The target was an Activator of Hsp90 ATPase homologue 1/2-like C-terminal domain-containing protein from Verrucomicrobiota, or possibly one domain of it. Its site combined a proline-rich stretch, a loop carrying aspartate and phenylalanine, and a largely polar helix. All structures and outcomes here came from prediction, and none from experiment.

Target sequence: MNPPATHKLILNIKRVIRAPRSLVFAAFASVEELKKWLGPGECHVIDGKMDFCVGGTYRFTMHTTDFGEAELIGTYQEIVQNERICYTWTWRSNPVMEPWGEMLVTVQLADHADGTQVTLAHEGLINEQVRDGHDLGWNGGFDKLASCFGANPDGRTK

Starting 91-residue minibinder: SEEEELLEEVYRALVALFRRVLLMNEEEVEEFQEEFRELMEEVERDDDLTDKLREDIMKDMRQIDRGMDFLLRIMRARREEEEGGGRGRRR

The predicted pose of the binder on its target:
Amino acid sequence: MNPPATHKLILNIKRVIRAPRSLVFAAFASVEELKKWLGPGECHVIDGKMDFCVGGTYRFTMHTTDFGEAELIGTYQEIVQNERICYTWTWRSNPVMEPWGEMLVTVQLADHADGTQVTLAHEGLINEQVRDGHDLGWNGGFDKLASCFGANPDGRTK
Amino acid sequence: SEEEELLEEVYRALVALFRRVLLMNEEEVEEFQEEFRELMEEVERDDDLTDKLREDIMKDMRQIDRGMDFLLRIMRARREEEEGGGRGRRR
Repeated sequence: MNPPATHKLILNIKRVIRAPRSLVFAAFASVEELKKWLGPGECHVIDGKMDFCVGGTYRFTMHTTDFGEAELIGTYQEIVQNERICYTWTWRSNPVMEPWGEMLVTVQLADHADGTQVTLAHEGLINEQVRDGHDLGWNGGFDKLASCFGANPDGRTK
Repeated sequence: SEEEELLEEVYRALVALFRRVLLMNEEEVEEFQEEFRELMEEVERDDDLTDKLREDIMKDMRQIDRGMDFLLRIMRARREEEEGGGRGRRR
């Protein structure tokens, strides 16, 4: 019989997105934008609601390939325009993902020669398997986000 | 309603159960998954449940079974990498 886990893990990701900070920030700030990129591969936001202000909440219905549908919910803890967003991150309505517990996501944006450096910290990950899953998920989502701007700006040549 | 309350109680129990699964090693998850699949068969044959309630419960139980498949997939991949040396998979 194993003792309960008492420590939590942190996932850190850095990416450069070929777009100004204001556009990258806007990609986190509405359901319409998040539907375009949040989630790896076939995973995506089906629908949701979002009150993008400190103390505001969000709730998204997510399609996931491995686990079926789930709700992703949270509360915005900090919003600094074009610089930083901090919010809680909790899975609901799916008995596999709900035990993963409440997590905290911090997104920081900085100017970069090639666009915007996105620094993401995802804290409160219960174990390595859940951390690795979110690592793959965030990077898959960031690949989609990058495709919106950098790999093929406006759909034509740079 | 009484059925909605029972479904919520089952859901809460499955959440608590998967929290314990997250603490298991590979062999423990394999053994538990076999036991869990037997329980799924019992629920699927339970004629005292309405068709809707049975399907709702089975939906949640199938998610638990897929969750154990996910854990086993990751655990097996890590063990094989450790046995194979793993050098070329940096990053």

On the binder's first helix, Tyr11, Val15 and Phe18 lay along the target stretch from Ser93 to Pro99. Its third helix reached target Asp66, Phe67, Pro95, Glu128 and Gln129. Each design was made from, and compared with, the template, meaning the best binder so far.

Changing binder leucine 22 to methionine sent computed binding down. Leu22 had rested against target Ile126, whereas Met22 only grazed that area. Contacts also shifted elsewhere, with binder Lys59 gaining a salt bridge to target Glu69 and binder Arg78 losing its bridge to target Glu128.

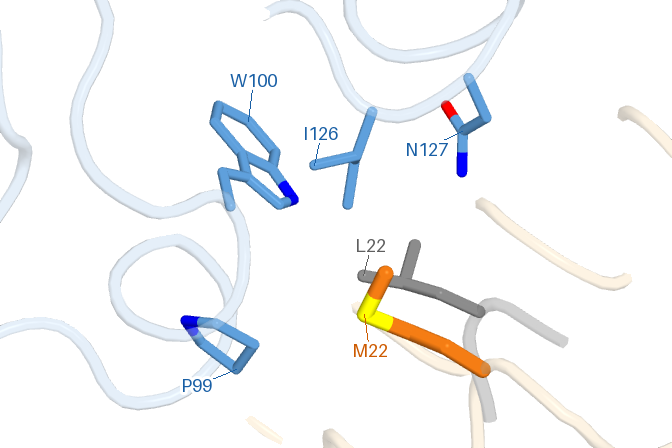
Leucine 22 to methionine, with the old side chain gray, the new one orange, and target Pro99, Trp100, Ile126 and Asn127 blue. Dashes in these pictures mark polar contacts in a single prediction; some don't hold up in repeat predictions, and the text doesn't count them.

Mutating tyrosine 11 to arginine, phenylalanine 18 to isoleucine and methionine 24 to glycine was predicted to be severely damaging. Tyr11 had hydrogen-bonded to target Glu98 and the backbone of Ser93 and Asn94, while Phe18 had covered target Val96 and Pro99. The mutant could not be placed reliably, plausibly because both aromatic rings were gone.

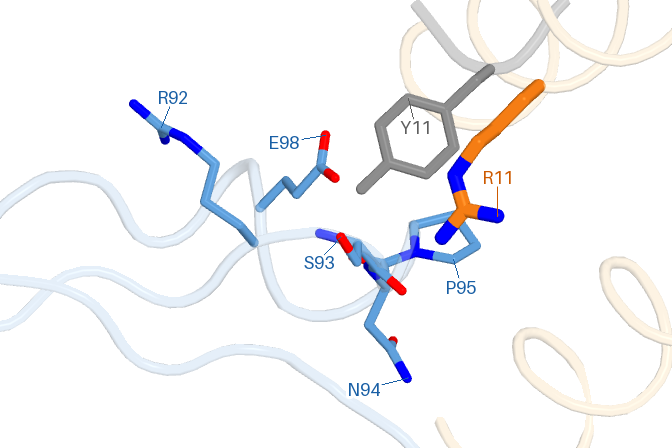
Tyrosine 11 to arginine, beside target Ser93, Asn94, Pro95 and Glu98.

With tyrosine 11 to histidine, valine 15 to serine and isoleucine 64 to glutamine, computed binding fell steeply. The original residues had all touched target Pro95, and their replacements yielded no dependable model of the complex. More polar side chains probably suited the proline ring poorly, though no single mutation could be blamed.

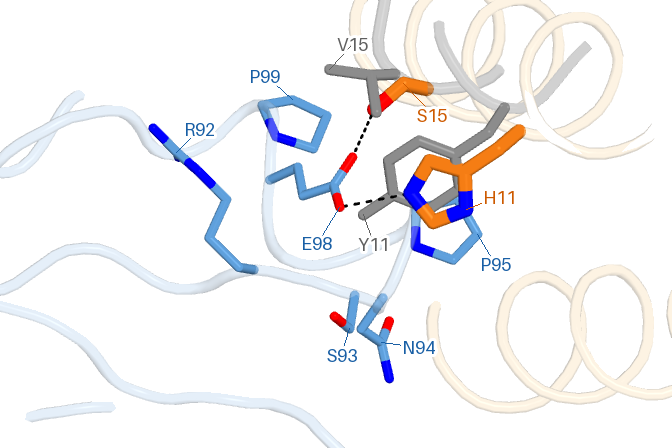
Tyrosine 11 to histidine and valine 15 to serine, near target Asn94, Pro95, Glu98 and Pro99.

Isoleucine 64 to methionine, made alone, lowered computed binding. Either side chain met target Pro95, but binder Leu71 lost its contact with target Gln129 while other contacts formed. The stiffer, branched isoleucine may have fitted better, though the contacts did not settle this.

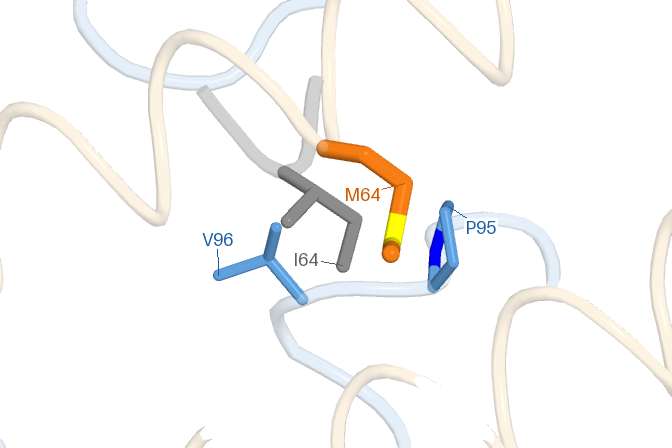
Isoleucine 64 to methionine, with target Pro95 and Val96.

Arginine 12 to glutamine was predicted to be tolerated, with essentially no change. Neither residue held a steady contact with the target in this comparison, and the mutation was not kept.

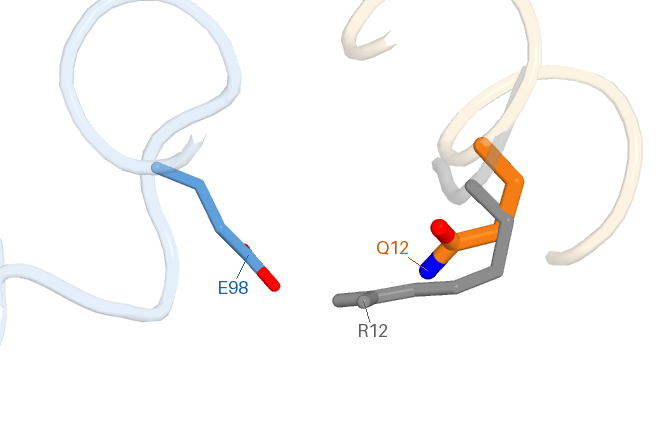
Arginine 12 to glutamine, with target Glu98.

Mutating phenylalanine 70 to tyrosine was predicted to be damaging. Tyr70 kept the contact with target Phe67, reached Asp66 and hydrogen-bonded to the backbone of Gly133. These gains did not explain the decline, though stripping water from a hydroxyl can cost more than its new bond repays.

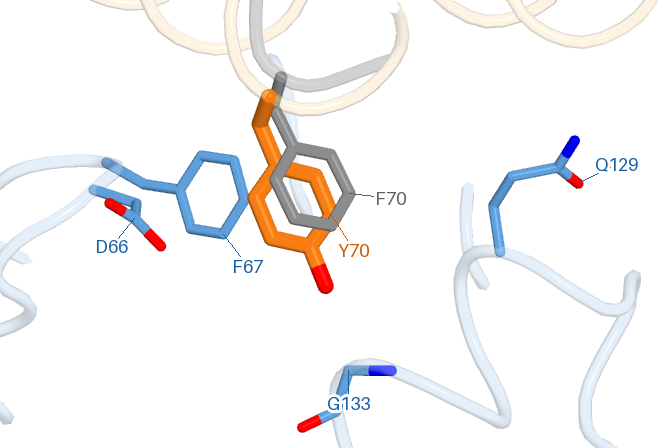
Phenylalanine 70 to tyrosine, among target Asp66, Phe67, Gln129 and Gly133.

Leucine 14 to phenylalanine left computed binding about level. The ring sat against target Pro95, which leucine had only brushed, but binder Phe18 lost contact with target Pro99. Gain and loss may have cancelled, and the template stayed unchanged.

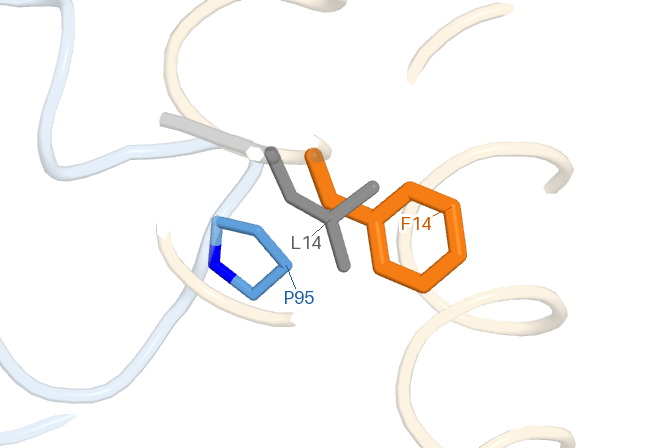
Leucine 14 to phenylalanine, next to target Pro95.

A design combining tyrosine 11 to isoleucine, glutamine 63 to serine, phenylalanine 70 to leucine and methionine 75 to threonine sent computed binding far down. Its position on the target was uncertain. Isoleucine could not supply the side-chain hydrogen bonds of Tyr11, and the smaller residues at 63 and 70 may have loosened the hold on target Phe67.

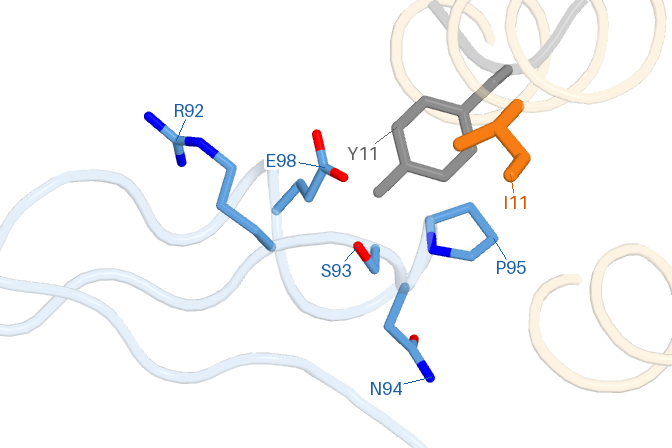
Tyrosine 11 to isoleucine, facing target Ser93, Asn94, Pro95 and Glu98.

Together, leucine 14 to tryptophan, phenylalanine 18 to tryptophan and leucine 23 to tyrosine were predicted to be highly damaging. Both tryptophans touched target Pro95, and Trp18 added a hydrogen bond to the backbone of target Val96. However, binder position 23 left target Pro4, and binder Gln63 switched its hydrogen bond from the backbone of target Phe67 to that of Glu69. The added bulk may have shifted how the binder sat.

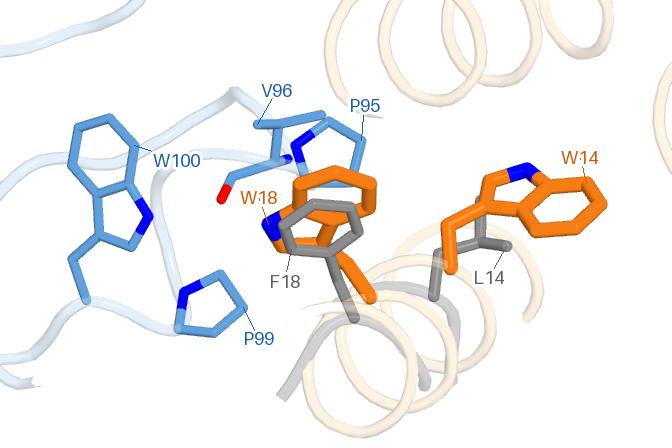
Phenylalanine 18 to tryptophan and leucine 14 to tryptophan, with target Pro95, Val96, Pro99 and Trp100.

After valine 15 to threonine, arginine 19 to asparagine, methionine 24 to lysine and isoleucine 74 to leucine, computed binding went down. Val15 had spanned target Pro95, Glu98 and Pro99, but Thr15 retained only Pro99, and binder Tyr11 lost its bond to target Ser93. These losses perhaps outweighed the new contacts of Asn19 with target Pro99 and Leu74 with target Asp132.

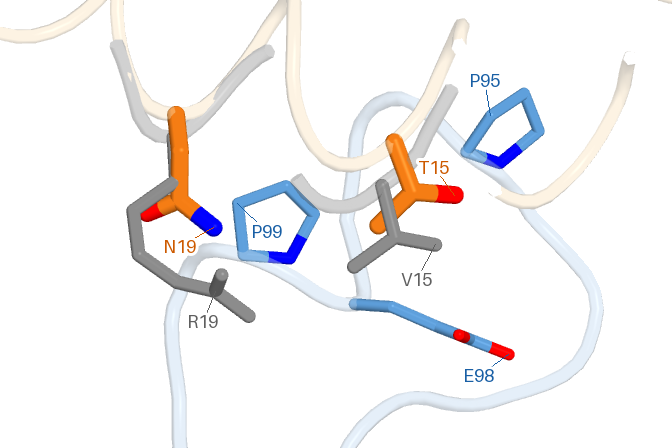
Valine 15 to threonine and arginine 19 to asparagine, along target Pro95, Glu98 and Pro99.

Combining leucine 14 to arginine, arginine 19 to lysine, leucine 22 to tyrosine and arginine 66 to tyrosine cut computed binding sharply. Tyr22 gained hydrogen bonds to target Trp100 and the Val96 backbone, while binder Phe18 came away from target Pro99. Arg14 and Lys19 lay against target Pro95 and Pro99, possibly poor partners for a charge, but the contacts left the size of the drop unexplained.

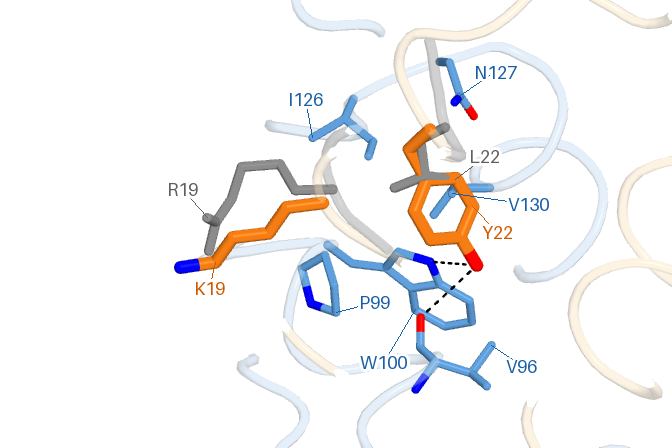
Leucine 22 to tyrosine and arginine 19 to lysine, near target Val96, Pro99, Trp100 and Ile126.

On its own, arginine 66 to phenylalanine was predicted to be damaging. The ring settled on target Asp66 and Phe67, which the arginine had merely skimmed. Closer packing evidently did not suffice, perhaps because a hydrophobic ring was a poor neighbor for aspartate.

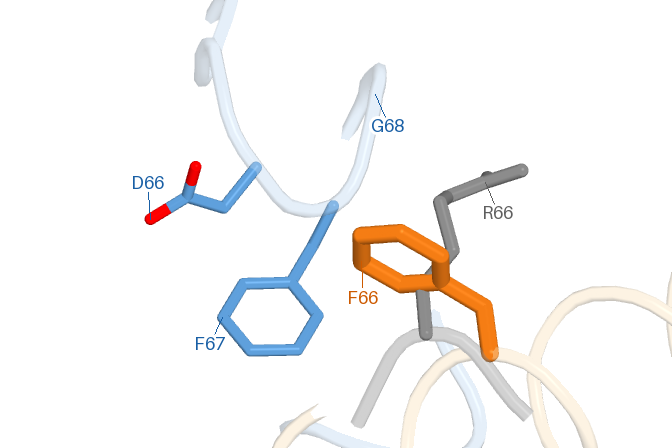
Binder arginine 66 to phenylalanine, beside target Asp66, Phe67 and Gly68.

Changing phenylalanine 18 to methionine sent computed binding up. Met18 kept the contacts with target Val96 and Pro99, and binder Ile64 now reached Val96 too. A flexible side chain may have let the helices sit closer to this stretch. This design became the template.

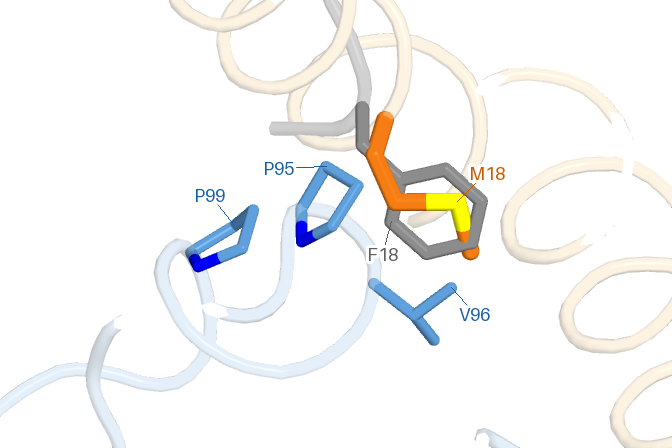
Phenylalanine 18 to methionine, with target Pro95, Val96 and Pro99.

Arginine 12 to asparagine, isoleucine 64 to leucine and arginine 66 to histidine together brought computed binding down. In the new template, Arg12 had formed a salt bridge with target Glu98, which Asn12 lacked. Leu64 kept target Pro95 but lost Val96, and His66 made only glancing contact with target Asp66. Any of these losses could have contributed.

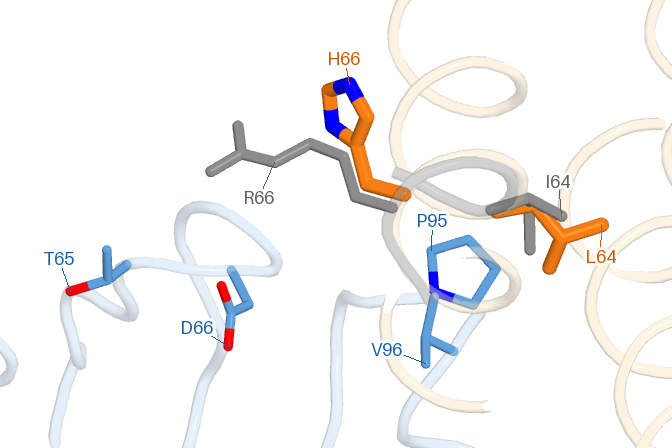
Isoleucine 64 to leucine and arginine 66 to histidine, with target Thr65, Asp66, Pro95 and Val96.

A design carrying arginine 20 to glutamate, aspartate 69 to serine and phenylalanine 70 to tryptophan was predicted to be advantageous. Trp70 kept target Phe67, gave up Gly133 and reached Asp66 and Trp100. Binder positions 20 and 69 had no stable target contact before or after, so the larger ring was the likeliest contributor, although it was never tested alone. All three mutations joined Met18 in the template.

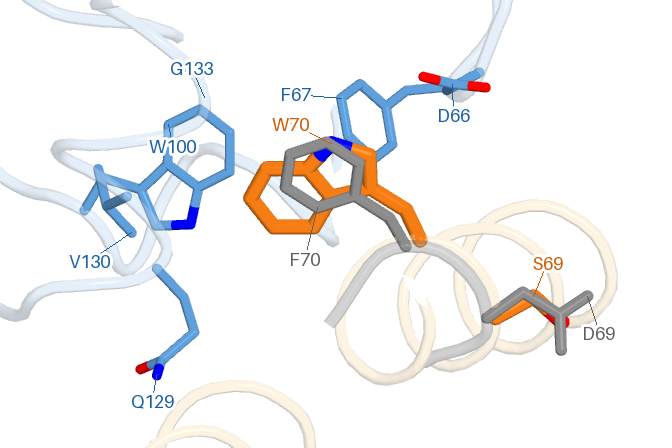
Phenylalanine 70 to tryptophan and aspartate 69 to serine, near target Asp66, Phe67, Trp100 and Gln129.

With glutamate 3 to aspartate, arginine 66 to asparagine, isoleucine 74 to methionine and methionine 75 to isoleucine, computed binding rose. Positions 74 and 75 stayed on target Gln129, and Met74 extended to Asp132. Asn66 scarcely met target Asp66, to whose backbone the arginine had hydrogen-bonded, and position 3 remained outside the interface. Elsewhere, binder Tyr11 regained its bond to target Ser93, Arg12 bridged to target Glu98, and Trp70 reached target Val130. The benefit may have come from this broader resettling, and all four mutations were kept.

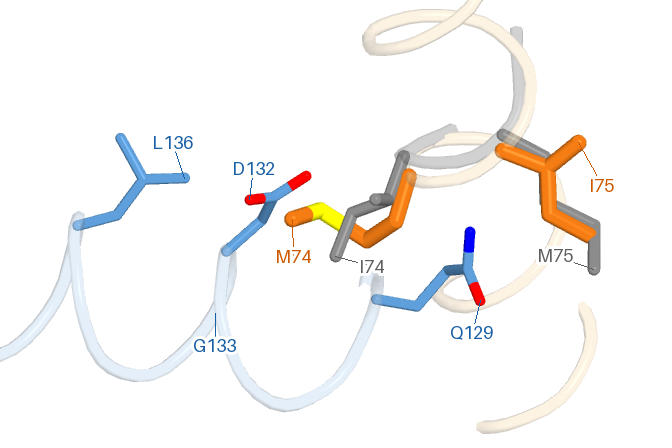
Isoleucine 74 to methionine and methionine 75 to isoleucine, beside target Gln129, Asp132, Gly133 and Leu136.

That design was the best overall, with computed binding far above the start. It carried Asp3, Met18, Glu20, Asn66, Ser69, Trp70, Met74 and Ile75, and its interface was modelled with confidence.

Final sequence: SEDEELLEEVYRALVALMREVLLMNEEEVEEFQEEFRELMEEVERDDDLTDKLREDIMKDMRQIDNGMSWLLRMIRARREEEEGGGRGRRR

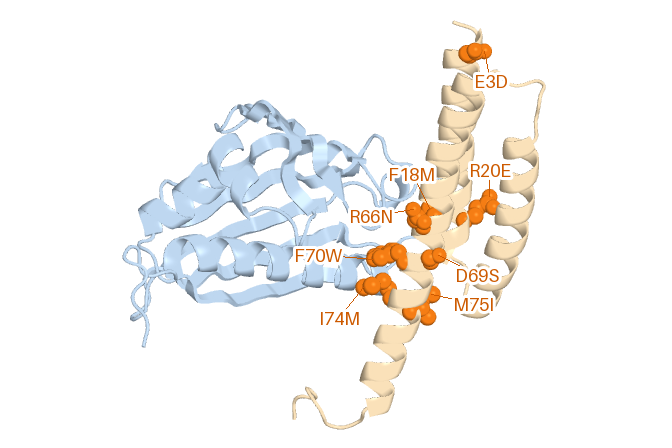
The whole final complex, with the target pale blue, the binder pale orange and side chains that differ from the start as orange spheres.

On the binder's first helix, the predictions favored Tyr11, whose ring and hydroxyl could both cover target Pro95 and hydrogen-bond around it. Every design that replaced it fared far worse, though each carried other mutations too. Moderately sized hydrophobic residues, binder Val15, Met18 and Ile64, suited the surface formed by target Pro95, Val96 and Pro99, while binder Arg12 offered target Glu98 an opposite charge.

On the third helix, the predictions favored Gln63 bonding to the backbone of target Phe67, a broad Trp70 ring reaching from target Phe67 to Trp100, and nonpolar Leu71, Met74 and Ile75 around target Gln129. Binder Arg73 paired with target Asp66, and binder Arg78 with target Glu128 and Asp132. They disfavored methionine at binder position 22 or 64, phenylalanine at 66 and tyrosine at 70, as well as combinations that crowded the proline-rich stretch with bulky rings or replaced its hydrophobic partners with polar ones.